# Reading an antibody interface on a PilZ domain-containing protein

A glutamine on a β-strand of the target, a PilZ domain-containing protein, lay where the heavy and light chains of an antibody Fv met. Its amide, able to donate and accept hydrogen bonds, sat among nonpolar side chains, with charged residues farther out.

Target sequence: MIQDTRRAPRRQPTDLVPVTDMLSEAQIGRLGNVSETGMLLLASVPLHDDALYQLRFALPERAGRATEIDVGVHLLWSEAAHAPGQAWAGFRFLTMSEPHRQRLRAWIAEEHLV

Starting antibody: VH: QVQLQESGPGLVKPSETLSLTCTVSGFSINYYLVHWVRQAPGKGLEWLGVIFDDGYRLYNTPFTSRLTISVDTSKNQFSLKLSSVTAADTAVYYCARLLVVFFEHWGQGTLVTVSS VL: EIVLTQSPDFQSVTPKEKVTITCRASQSVAKLLHWYQQKPDQSPKLLIKHASELVSGIPSRFSGSGSGTDFTLTINSLEAEDAATYYCQQAVPFIVTFGQGTKLEIK

Nobody measured binding here, and every structure and outcome came from computational prediction. Antibody residues are marked heavy or light, and the rest belong to the target. Numbering runs sequentially along each chain.

## 1. Heavy Y56K

Heavy Tyr56, in CDR-H2, only grazed target Leu52. With lysine in its place, the variant ranked far higher than the start and became the best design so far. The lysine formed a salt bridge with target Asp50, so the gain probably came from trading an underused ring for a complementary charge.

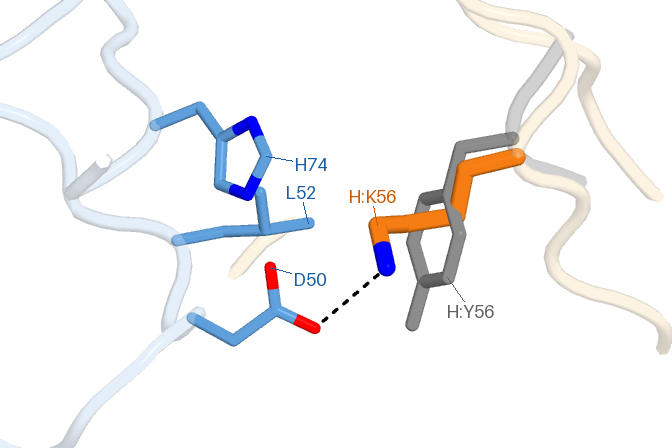
Heavy Y56K beside target Asp50, Leu52 and His74, with the old side chain gray, the new one orange and target residues blue. In every panel, a dashed line is a polar contact in that particular model; a bond that most other predictions lack is treated as absent in the text.

## 2. Heavy N30T

Heavy Asn30, in CDR-H1, brushed target Leu94. Threonine left predicted affinity about the same and was not kept. It found no steady partner, suggesting a peripheral position, while heavy Tyr32 exchanged packing against target Ser97 for a hydrogen bond to Glu98.

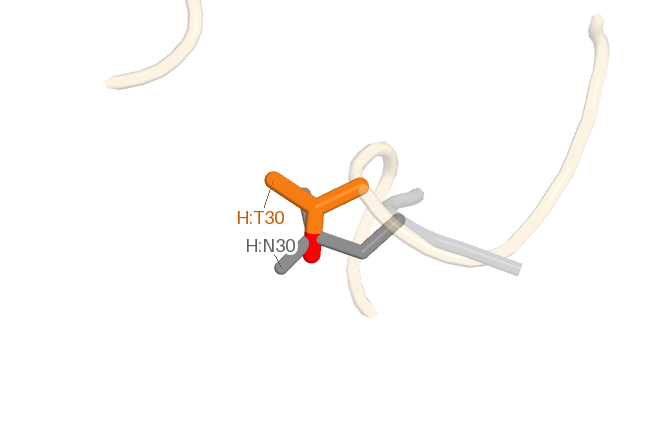
Heavy N30T, with no target residue near enough to draw.

## 3. Light A30F

Light Ala30, in CDR-L1, rested against target Leu23 and Glu25. Phenylalanine was expected to reduce affinity sharply, and alanine stayed. The model could not place the variant reliably, so crowding by the ring remained only a plausible explanation.

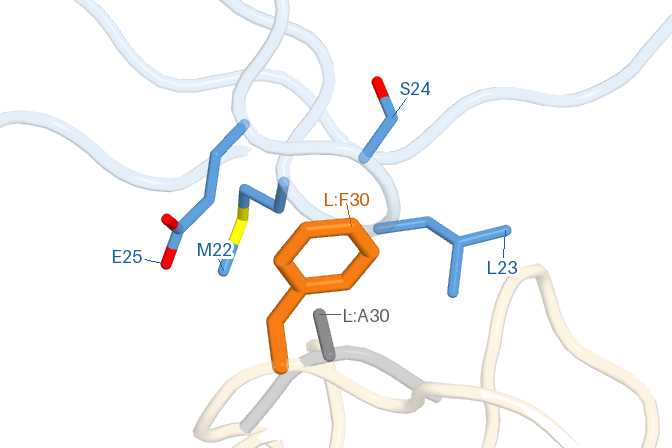
Light A30F beside target Met22, Leu23, Ser24 and Glu25.

## 4. Light A30H

Histidine next replaced the same alanine beside target Leu23 and Glu25. This variant scored far below the best design so far. Histidine lost the Leu23 contact but hydrogen-bonded to Glu25, and heavy Tyr32 gained bonds to target Glu98 and the Met96 backbone. Both rings fared badly here, suggesting that small size mattered more than extra hydrogen bonds.

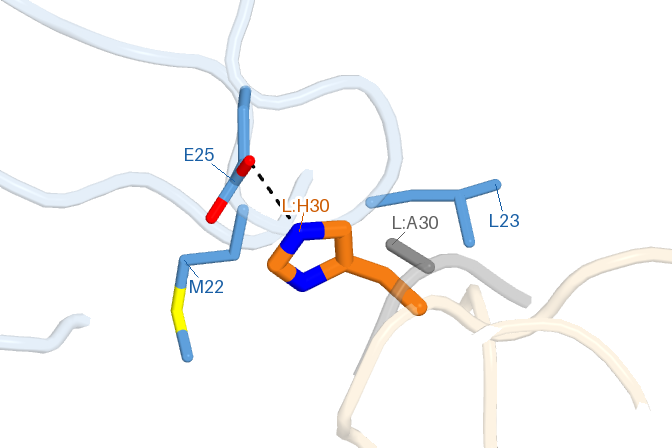
Light A30H beside target Met22, Leu23 and Glu25.

## 5. Heavy L98N

Heavy Leu98, in CDR-H3, made only glancing contact with target Thr95. Predicted affinity was much lower with asparagine, so leucine remained. Asparagine also just reached Thr95, but heavy Val100 lost its contacts with target Met22 and Gln54, and new hydrogen bonds elsewhere did not compensate. Leucine may have supported the shape of its loop.

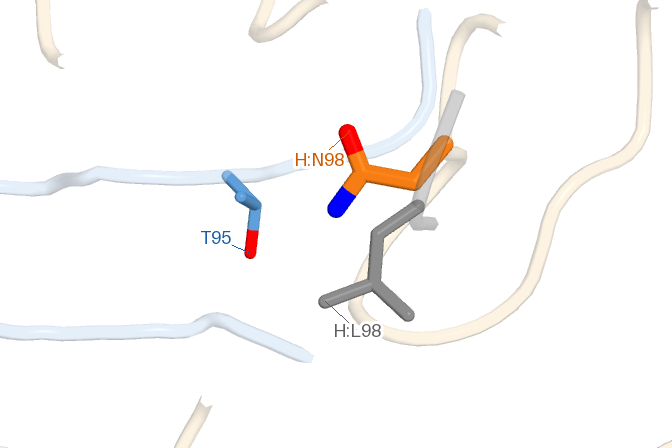
Heavy L98N beside target Thr95.

## 6. Heavy L99D

Heavy Leu99 lay against target Met96 and Ser97. Aspartate was expected to enhance affinity and was carried forward. It made a backbone hydrogen bond with target Thr95, while heavy Val100 gave up its own bond to Thr95 and its contact with Met22. A shorter, polar side chain perhaps let CDR-H3 settle more favorably.

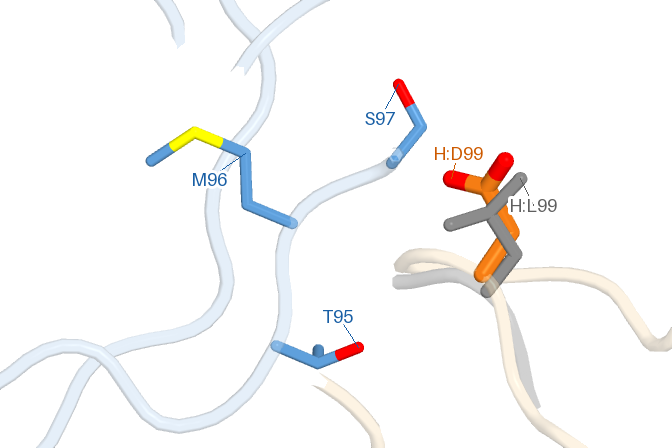
Heavy L99D beside target Thr95, Met96 and Ser97.

## 7. Heavy Y32H, light A91L and light P93E

Heavy Tyr32 touched target Met96 and Ser97 and bonded to the Glu98 backbone. In CDR-L3, light Ala91 made a backbone hydrogen bond to target Gln54, and light Pro93 met Leu52. Together, the replacements ranked about level with the best design so far and were set aside.

Histidine packed against and bonded to Glu98, but the new light residues barely reached the target, and heavy Val100 and light Phe94 lost interactions with Gln54. Gains and losses may have cancelled.

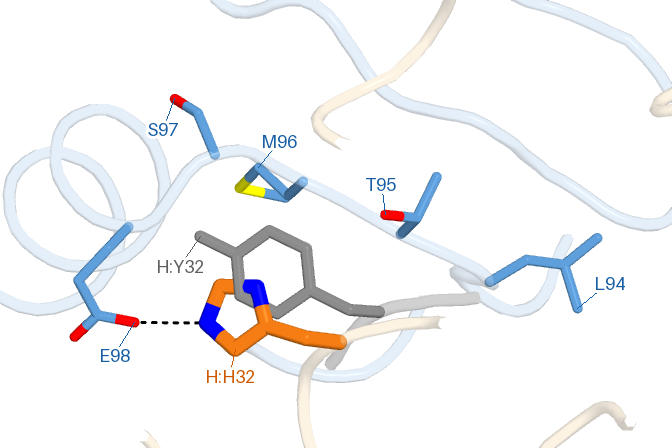
Heavy Y32H beside target residues Leu94 through Glu98.

## 8. Light V29Y

Light Val29 skimmed target Leu23. Tyrosine made no appreciable difference to the ranking and was not adopted. It contacted Leu23 just as faintly, so its added bulk probably lay outside the interface.

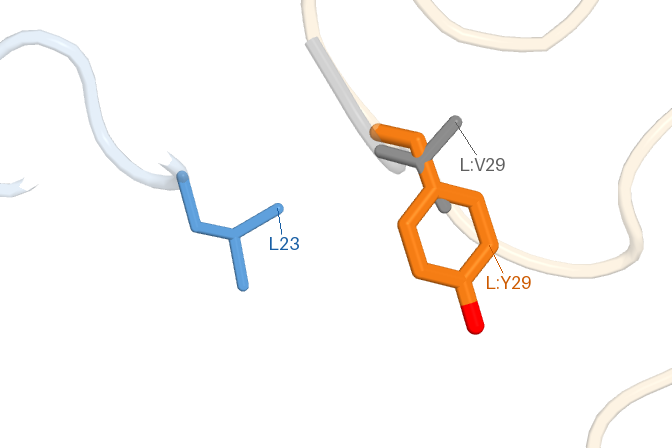
Light V29Y beside target Leu23.

## 9. Light F94M

Light Phe94 nestled among target Leu52, Gln54, Gly72, Leu94 and Thr95. The methionine variant ranked lower and was dropped. It retained these contacts except Thr95, while heavy Phe52 lost target Leu94 and the Thr95 backbone bond moved from heavy Asp99 to heavy Val100. A flexible chain probably filled this patch less well than a flat, nonpolar ring.

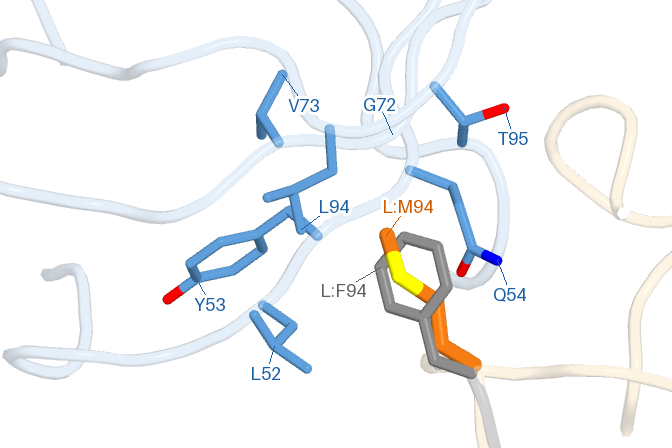
Light F94M among target Leu52, Gln54, Gly72, Leu94 and Thr95.

## 10. Heavy D99N, heavy V101I and light V92I

Heavy Asp99 had its backbone bond with target Thr95, heavy Val101 touched Met22 and Gln54, and light Val92 touched Leu23. The combination was expected to hurt substantially and was not kept.

Asparagine rested against Ser97 without the Thr95 bond, heavy Ile101 retained only Gln54, and light Ile92 still met Leu23. The lost contacts may explain the cost of these conservative replacements, although none could be blamed alone.

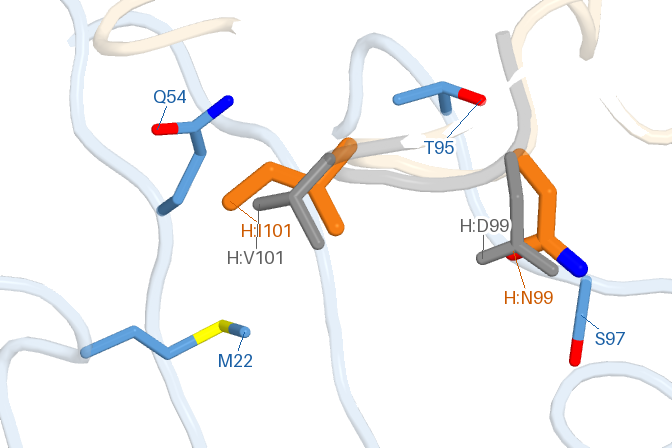
Heavy V101I and D99N beside target Met22, Gln54, Thr95 and Ser97.

## 11. Heavy Y31N, heavy D54E and light P93F

Heavy Tyr31 leaned on target Arg101 and shared a backbone hydrogen bond with Met96. Heavy Asp54 formed a salt bridge with target Arg92, and light Pro93 touched Leu52. Predicted affinity was higher with the three replacements, and all were carried forward.

Asparagine packed against Arg101 and made a backbone bond to it, while glutamate had no steady contact. Phenylalanine met target Leu23 and made a backbone bond to Gln54, and heavy Lys56 gained packing against Leu52. These additions apparently outweighed the losses, but individual contributions could not be separated.

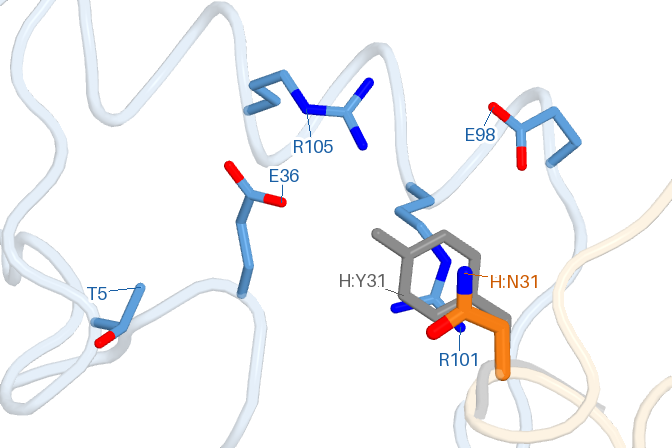
Heavy Y31N with target residues including Glu98, Arg101 and Arg105.

## 12. Heavy D53R

Heavy Asp53 formed a salt bridge with target Arg92. Reversing its charge left the ranking essentially unchanged, and aspartate stayed. The new arginine brought a like charge near Arg92 but bonded to the backbone of target Phe93. Meanwhile, heavy Glu54 took over the salt bridge, which probably cushioned the change.

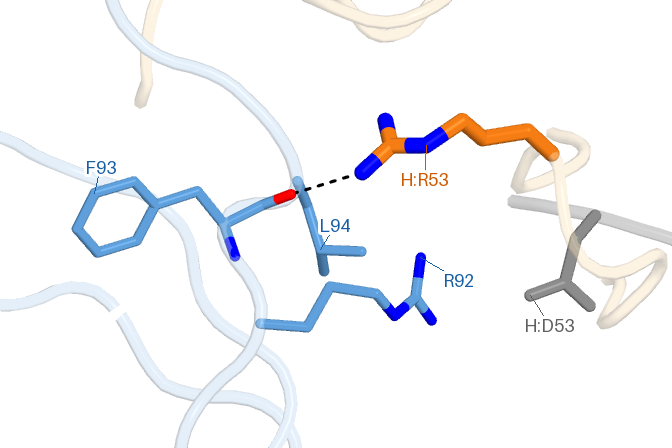
Heavy D53R beside target Arg92, Phe93 and Leu94.

## 13. Light A30Q, L32K and F94Y

Light Ala30 touched target Leu23 and Glu25, light Leu32 touched Met22 and Leu23, and light Phe94 covered Leu52, Gln54, Gly72 and Leu94. The variant ranked far lower and was discarded. No dependable arrangement emerged, leaving its contacts unknown. Added bulk or polarity at any of these packing positions could have been responsible.

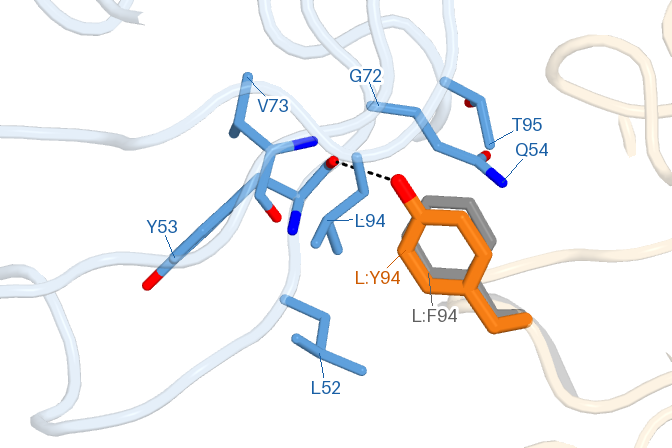
Light F94Y among target Leu52, Gln54, Gly72 and Leu94.

## 14. Heavy L58N, heavy F102Y and light A91S

Heavy Leu58 grazed target Leu52, heavy Phe102 had no steady target partner, and light Ala91 made its backbone bond to Gln54. Predicted affinity hardly moved, and the replacements were not retained. The contacts were also unchanged, plausibly because the heavy positions were marginal and serine could offer the same backbone bond as alanine.

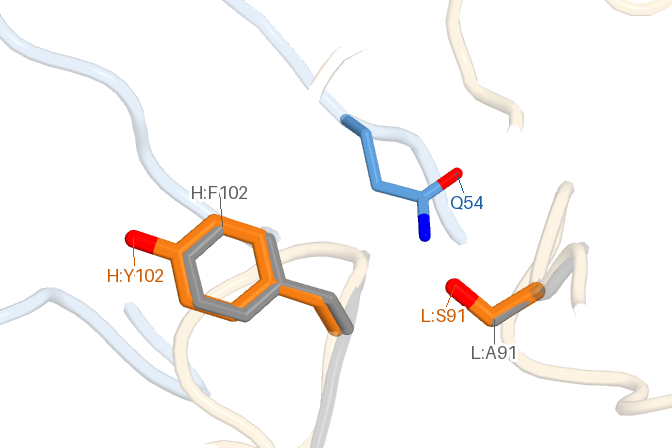
Light A91S and heavy F102Y with target Gln54.

## 15. Light V92Y

Light Val92 sat against target Leu23. Tyrosine scored below the best design so far, so valine remained. The ring still touched Leu23, but light Ala30 and light Phe93 no longer did, suggesting that it displaced its neighbors.

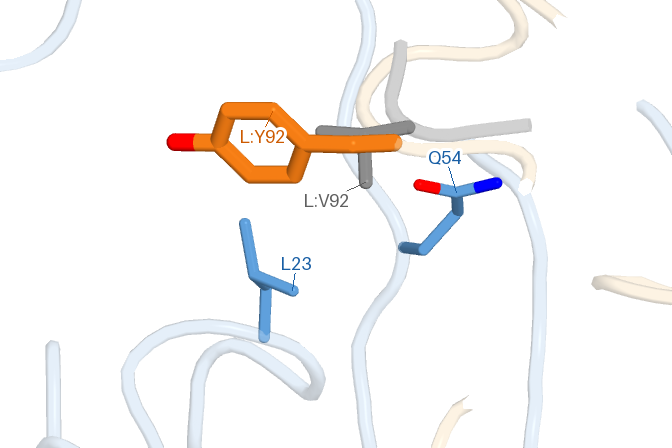
Light V92Y beside target Leu23 and Gln54.

## 16. Heavy D53A, light V29E and light F94N

Heavy Asp53 paired with target Arg92, light Val29 brushed Leu23, and light Phe94 occupied the patch around Leu52 and Gly72. These replacements were expected to reduce affinity greatly and were rejected. The modelled complex was too uncertain to interpret. Losing the ring was a reasonable suspect given variant 9, but the other replacements could have contributed.

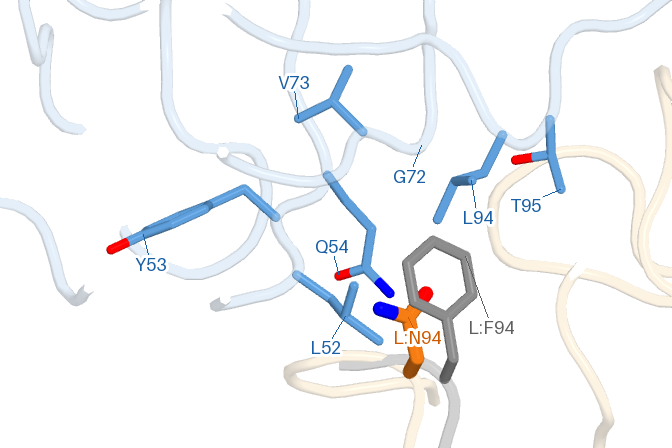
Light F94N among target Leu52, Gln54, Gly72 and Leu94.

## The resulting design

Variant 11 was the best overall, ranking far higher than the start with a confidently predicted interface. It carried heavy Y31N, D54E, Y56K and L99D, plus light P93F.

Final antibody: VH: QVQLQESGPGLVKPSETLSLTCTVSGFSINNYLVHWVRQAPGKGLEWLGVIFDEGKRLYNTPFTSRLTISVDTSKNQFSLKLSSVTAADTAVYYCARLDVVFFEHWGQGTLVTVSS VL: EIVLTQSPDFQSVTPKEKVTITCRASQSVAKLLHWYQQKPDQSPKLLIKHASELVSGIPSRFSGSGSGTDFTLTINSLEAEDAATYYCQQAVFFIVTFGQGTKLEIK

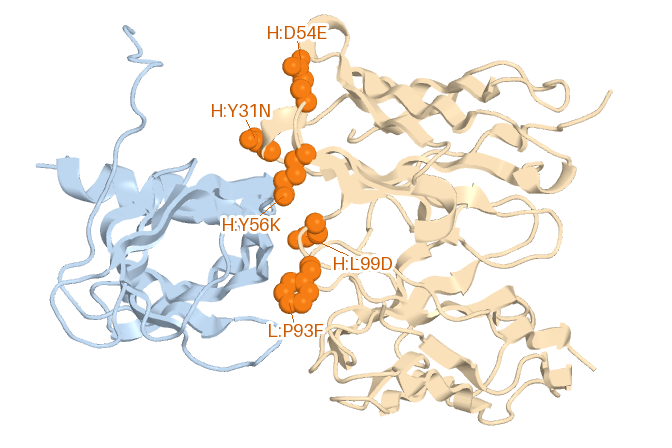
The final complex, with the target pale blue, the antibody pale orange and side chains that differ from the start as orange spheres.

## What this target wanted from a binder

The predictions favored a nonpolar center, with phenylalanine at light 94 against target Leu52, Gln54, Gly72 and Leu94. Backbone hydrogen bonds from heavy Val100, light Ala91 and light Phe93 surrounded Gln54. Farther out, the best-supported choices were a positive lysine at heavy 56 facing target Asp50, and leucine and aspartate at heavy 98 and 99 beside Thr95. An acidic partner for target Arg92 seemed able to come from either heavy 53 or 54.

Along the target loop from Met22 to Glu25, the predictions favored compact nonpolar side chains, namely alanine at light 30 and valine at light 92. They argued against rings at those positions, asparagine at heavy 98, and giving up light Phe94.